Client: The target is ribosome-binding factor A from the Nitrospinae/Tectomicrobia group. Its site combines helices near both ends of the chain with a strand and nearby loops, and my binder is a three-helix minibinder of 66 residues.

Target sequence: MQYPRAARVAELIHAELSSLLLKEVKDPRVKNVVITRVEVSRDMRLATAHFSRYGEGRGSEEEIAEGLIGLDRAVGFLRAKLGERLELRVVPNLRFLVDRGVAYSDEIERLLAGIRKRERRKKEAR

Starting binder: QMSPLEFSFFLINMVIILKNEGEYTKEEIREIARKVVEKFKKRVPQLSAEERERRLERAMDILFGR

Consultant: The structures are modelled, so every binding effect here is a prediction rather than a measurement. Each design makes one or two swaps in the best binder so far, which we call the reference.

Client: Binder Asn20, in helix 1, hydrogen-bonds to target Tyr54. Does Asn20Leu give the target a stronger partner than the starting binder?

Consultant: Yes, a stronger predicted partner, and it becomes the reference. Leu20 rests against Tyr54, while binder Glu21 takes up contact and a hydrogen bond with that ring. The tyrosine probably benefits from nonpolar cover while keeping a polar partner.

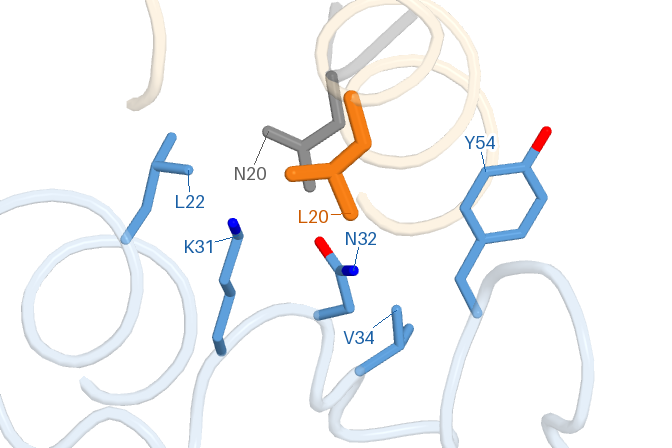
Asn20Leu, with the old side chain gray, the new one orange, and target residues including Leu22, Val34 and Tyr54 blue. Here and below, any dashes link polar atoms that lie close in one sampled model; the description keeps to bonds found in a majority of the models.

Client: With Leu20 lying against target Tyr54, is Leu20Thr predicted to be the better binder?

Consultant: No, predicted worse, so leucine stays. Thr20 makes no lasting contact and is probably too short and polar to cover the ring.

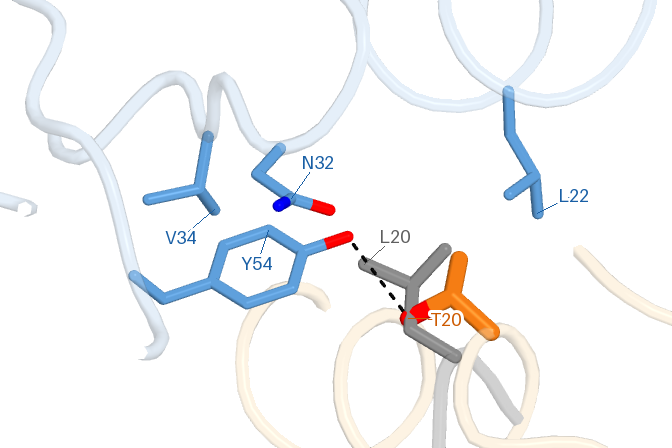
Leu20Thr beside target Leu22, Val34 and Tyr54.

Client: In helix 2, Phe40 touches target Ile108 and Leu111; in helix 3, Ile62 touches target Ala15 and Ser19. Is it true that Phe40Leu with Ile62Val binds more poorly?

Consultant: No, it is predicted to bind more strongly, and both swaps carry forward. Leu40 keeps Leu111, which binder Phe10 now also reaches, and Val62 adds target Ser18. Smaller side chains may let the helices settle closer, though neither swap can be credited alone.

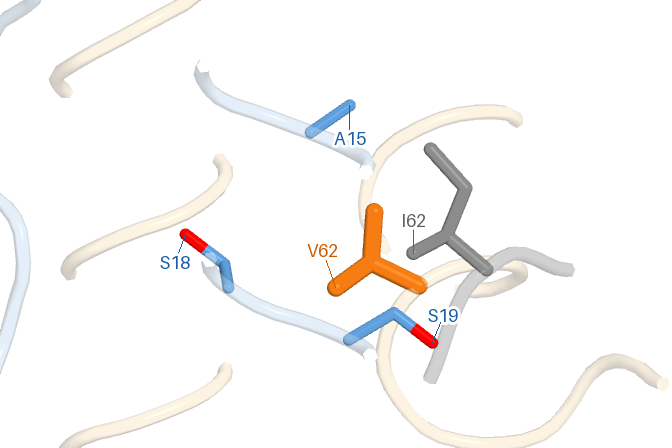
Ile62Val beside target Ala15, Ser18 and Ser19.

Client: Glu6 in helix 1 grazes target Tyr104, and the binder's terminal Arg66 has no stable contact. Could you check whether Glu6Asp with Arg66Lys makes a stronger partner?

Consultant: An equivalent one in the predictions, so neither is kept. Asp6 holds no contact, and Lys66 only brushes target Lys23. Both swaps preserve charge at the fringe, which probably explains the tie.

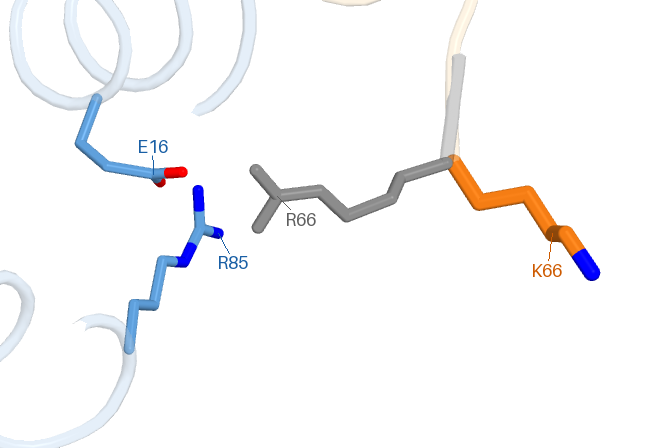
Arg66Lys with target Glu16 and Arg85.

Client: In helix 1, Phe9 sits against target His14, Arg37 and Val38, and Met14 against target Leu112. Is Phe9Tyr with Met14Ala predicted to be better?

Consultant: No, predicted comparable, and the reference stands. Tyr9 keeps His14 and Arg37 and hydrogen-bonds to the Val38 backbone. Ala14 still touches Leu112, joined by binder Ile17. The swaps could each be harmless here or could offset one another.

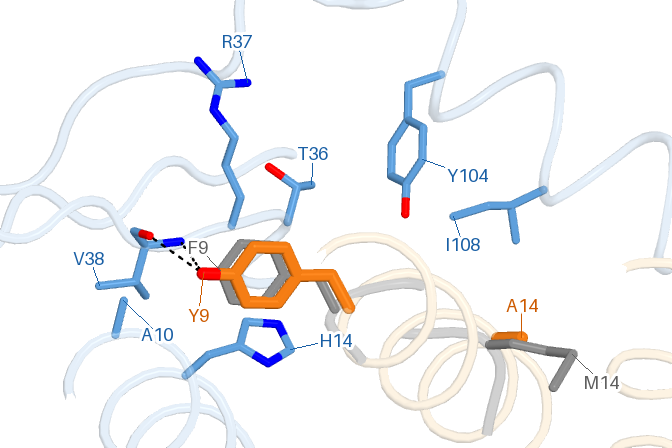
Phe9Tyr and Met14Ala with target His14, Arg37, Val38 and Ile108.

Client: My colleague thinks Phe9Ile, replacing that ring against target His14, Arg37 and Val38, binds more poorly. Is that so?

Consultant: Yes, predicted binding is far poorer. Ile9 retains only His14, and binder Leu20 loses target Tyr54. A short, branched side chain apparently cannot span the target's helix and strand as the flat ring does.

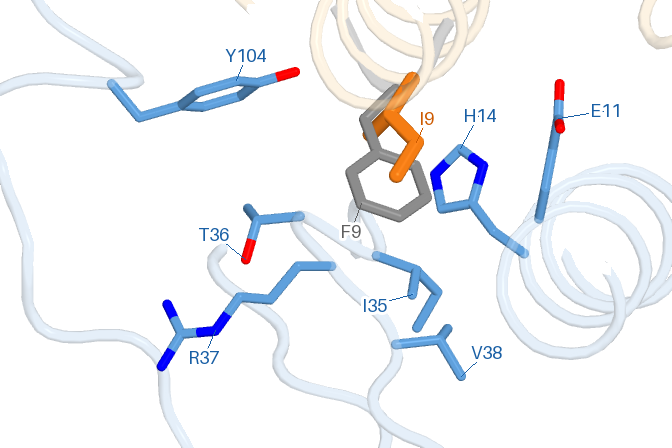
Phe9Ile among target His14, Arg37 and Val38.

Client: Val36 in helix 2 touches target Ile115, and Val62 touches target Ala15, Ser18 and Ser19. Does Val36Ile with Val62Ile make a stronger partner?

Consultant: No, a weaker one as modelled, so both valines stay. Ile36 adds target Leu111, but Ile62 loses Ser18, and binder Met14 loses target Leu112. Extra bulk at either position may hold the surfaces apart.

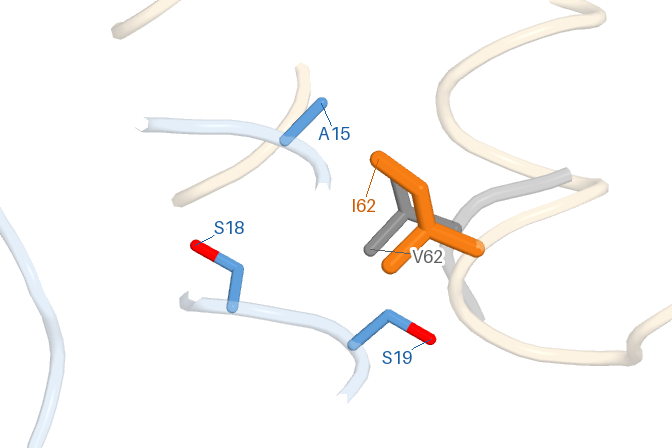
Val62Ile beside target Ala15, Ser18 and Ser19.

Client: Leu5, early in helix 1, lies against target Ala7 and Glu11. Is Leu5Glu predicted to be the better binder?

Consultant: Yes, predicted better, and it is the new reference. Glu5 sits against the like-charged Glu11, so its own contacts do not explain the gain. Changes elsewhere may contribute: binder Arg58 reaches target Ala15, and the backbone of binder Asp61 hydrogen-bonds to target Lys23.

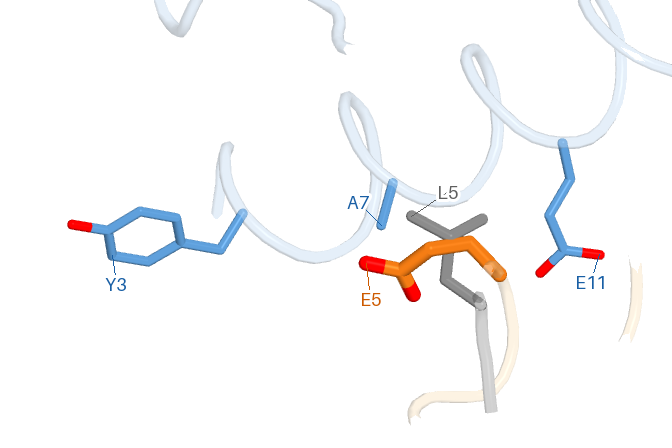
Leu5Glu with target Tyr3, Ala7 and Glu11.

Client: Arg43 in helix 2 forms a salt bridge with target Glu107, while Val62 covers target Ala15, Ser18 and Ser19. Is it true that Arg43Lys with Val62Glu binds more poorly?

Consultant: Yes, far more poorly by prediction. Lys43 keeps the bridge, whereas Glu62 loses Ser18 and approaches target Glu16. Repulsion between those acids is the likelier cause, although the swaps are not separated.

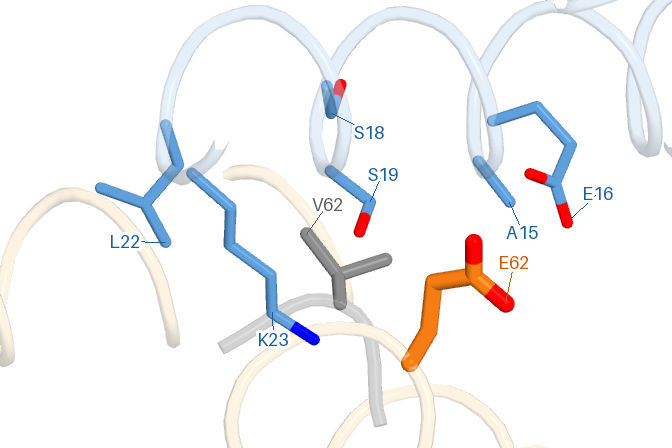
Val62Glu among target Ala15, Glu16, Ser19 and Lys23.

Client: Binder Glu6 only skims target Tyr104. Does Glu6Met offer a stronger partner?

Consultant: No, the computed binding is equivalent, and Glu6 stays. Binder Asn13 gains a hydrogen bond to Tyr104, but Met6 finds no steady partner, suggesting that a nonpolar chain has little to grip here.

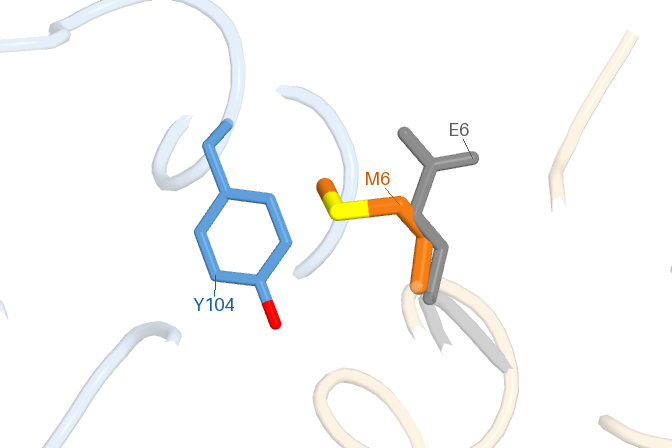
Glu6Met with target Tyr104.

Client: Ile16 in helix 1 lightly touches target Ser18 and Val34. Is Ile16Leu predicted to be better?

Consultant: No, predicted far worse. The binder takes a different pose, with Leu16 brushing target Leu68, Phe96 and Leu97. Isoleucine's branching near the backbone may help seat the helix, though its light contacts hardly explain so large an effect.

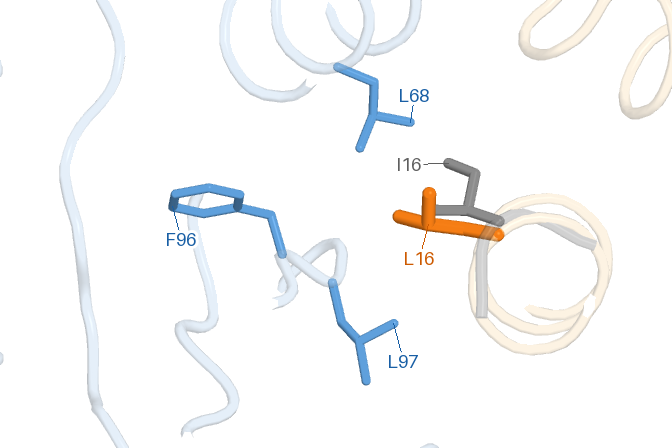
Ile16Leu, with the old binder laid onto the new pose, near target Leu68, Phe96 and Leu97.

Client: Glu21 in helix 1 hydrogen-bonds to target Tyr54 and pairs with target Arg116. Does Glu21Lys bind more poorly, as my colleague suspects?

Consultant: No, predicted binding is comparable, and the reference is unchanged. Lys21 gives up both partners but forms a salt bridge with target Glu109, which plausibly compensates.

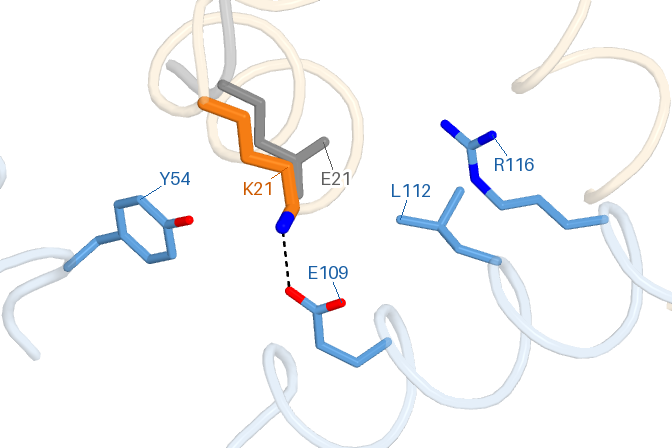
Glu21Lys with target Tyr54, Glu109 and Arg116.

Client: Back at Ile16, with its glancing contacts to target Ser18 and Val34, does Ile16Met make a stronger partner?

Consultant: No, a weaker predicted one. Met16 settles against target Ser18 and Leu22, but binder Leu20 loses target Tyr54, and binder Arg58 loses target Glu11 and Ala15. As with leucine, a different shape here seems to disturb the wider fit.

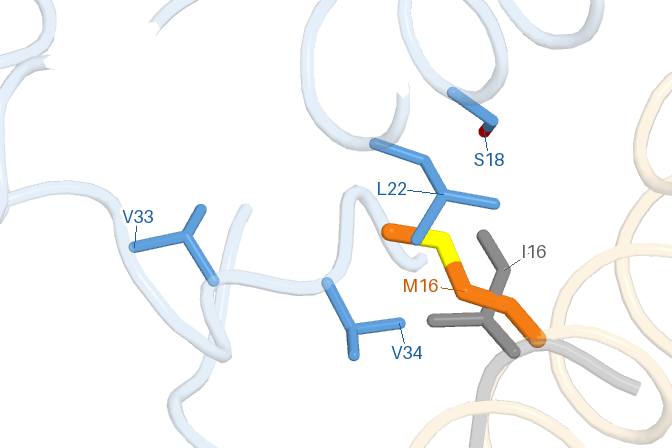
Ile16Met beside target Ser18, Leu22 and Val34.

Client: Binder Phe9 now contacts target Ala10, His14, Arg37 and Val38. Is Phe9Tyr alone predicted to be better?

Consultant: No, predicted far worse. Tyr9 again hydrogen-bonds to the Val38 backbone but loses Ala10, and binder Arg58 parts from target Glu11 and Ala15. Accommodating the hydroxyl may shift the binder. The earlier tie has Ala14 and Leu5 in the binder, so the cost seems to depend on context.

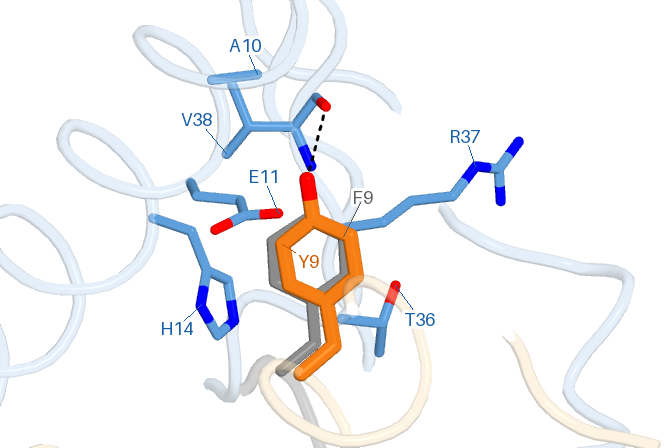
Phe9Tyr among target Ala10, His14, Arg37 and Val38.

Client: Lys35 in helix 2 forms a salt bridge with target Glu119 and lies near target Lys122. Is it true that Lys35Asn binds more poorly?

Consultant: No, expected binding is comparable, and Lys35 stays. Asn35 has no persistent contact, so losing an attraction and a repulsion together may cancel out.

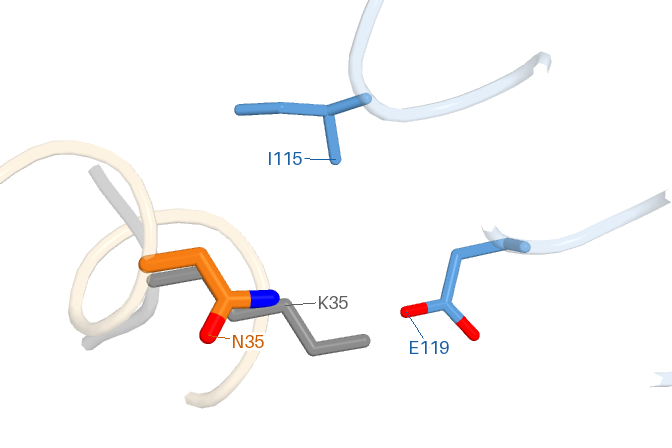
Lys35Asn with target Ile115 and Glu119.

Client: Binder Glu6 grazes target Tyr104, and Val62 rests on target Ala15, Ser18 and Ser19. Does Glu6Lys with Val62His give a stronger partner?

Consultant: No, a far weaker one in the predictions. Lys6 holds no contact. His62 hydrogen-bonds to target Glu16 but loses Ser18, and binder Arg58 loses its partners. The ring is probably too bulky for this patch, though the charge reversal at position 6 may contribute.

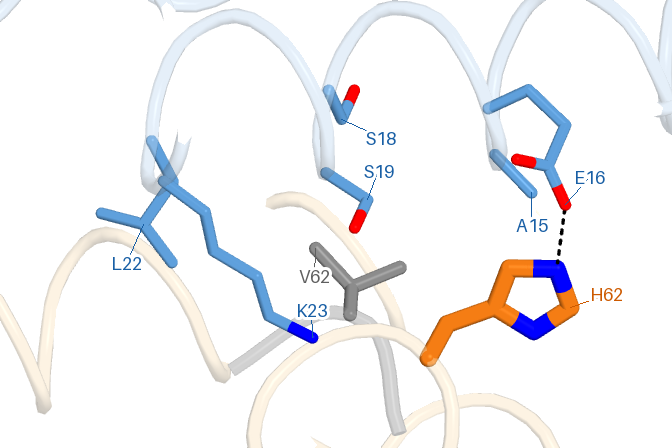
Val62His among target Ala15, Glu16, Ser18 and Ser19.

Client: Gly65, in the binder's tail, hydrogen-bonds through its backbone to target Lys23. Is Gly65Trp predicted to be the better binder?

Consultant: No, predicted worse. Trp65 merely brushes Lys23, and the bond is gone. Glycine's flexibility probably lets the tail turn its backbone toward the lysine.

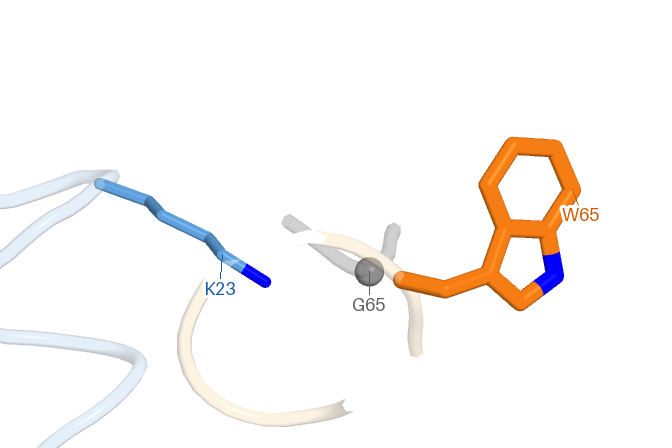
Gly65Trp beside target Lys23.

Client: Ile32 in helix 2 skims target Ile115, and Phe9 nestles among target Ala10, His14, Arg37 and Val38. Does Phe9Tyr with Ile32Arg bind more poorly, as my colleague thinks?

Consultant: Yes, modelled binding is far poorer. Arg32 gains a salt bridge with target Glu119 and Tyr9 bonds to the Val38 backbone, but binder Arg55 and Arg58 lose their bridges to target Glu11. Tyrosine is the likely cause, since it is also very costly alone on this reference.

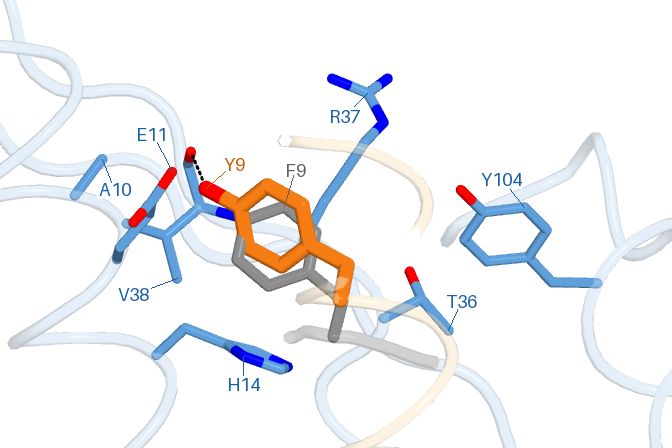
Phe9Tyr with target Glu11, His14, Arg37 and Val38.

Client: Tyr24, in a binder loop, just reaches target Arg116, while Arg58 in helix 3 pairs with target Glu11 and touches Ala15. Does Tyr24Met with Arg58Ser make a stronger partner?

Consultant: No, a weaker one by prediction. Neither new residue keeps a contact, and binder Asp61 loses its backbone bond to target Lys23. Losing arginine's charge and reach probably matters more, but the pair leaves that open.

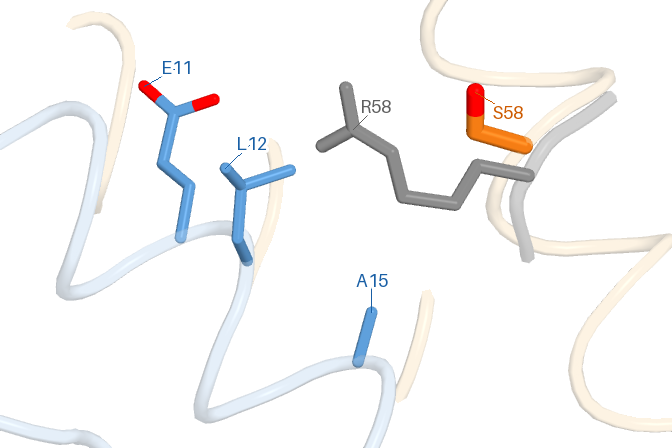
Arg58Ser with target Glu11, Leu12 and Ala15.

Client: Which design is best overall?

Consultant: The one carrying Leu5Glu, Asn20Leu, Phe40Leu and Ile62Val. It is predicted to bind far better than the start, with a confidently modelled interface.

Final binder: QMSPEEFSFFLINMVIILKLEGEYTKEEIREIARKVVEKLKKRVPQLSAEERERRLERAMDVLFGR

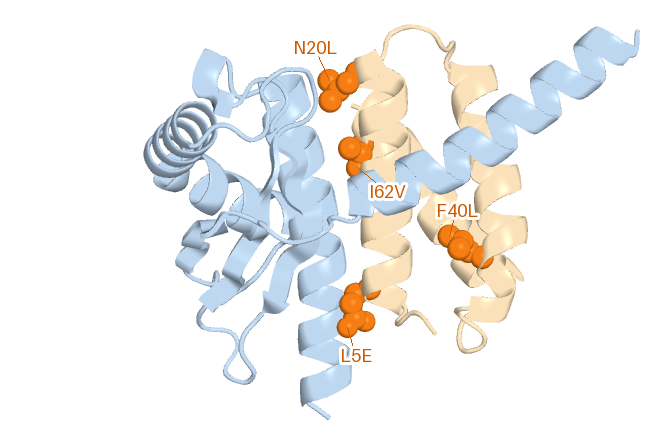
The whole final complex, with the target pale blue, the binder pale orange and the side chains that differ from the start as orange spheres.

Client: What does this target want from a binder?

Consultant: The predictions favor closely fitted nonpolar side chains along binder helix 1: phenylalanine at 9 between target His14 and the strand, isoleucine at 16, and leucine at 20 against target Tyr54. Binder Asn13 hydrogen-bonds to the strand's backbone, while binder Phe10, Val36 and their neighbours cover the target helix around Leu111.

On helix 3 they favor a small valine at 62 and an arginine at 58 reaching target Glu11, followed by a flexible Gly65 offering its backbone to target Lys23. The evidence for 58 and 62, like that for binder Leu40, comes from paired swaps. Glutamate at 5 is preferred to leucine for no clear local reason, and binder positions 6, 21 and 35 tolerate some change.

They disfavor isoleucine at 9 and, in the final background, tyrosine there too, along with leucine or methionine at 16, threonine at 20, bulk or negative charge at 62, and tryptophan at 65. A new hydrogen bond or salt bridge seldom improves predicted binding when the surrounding fit is lost in making it.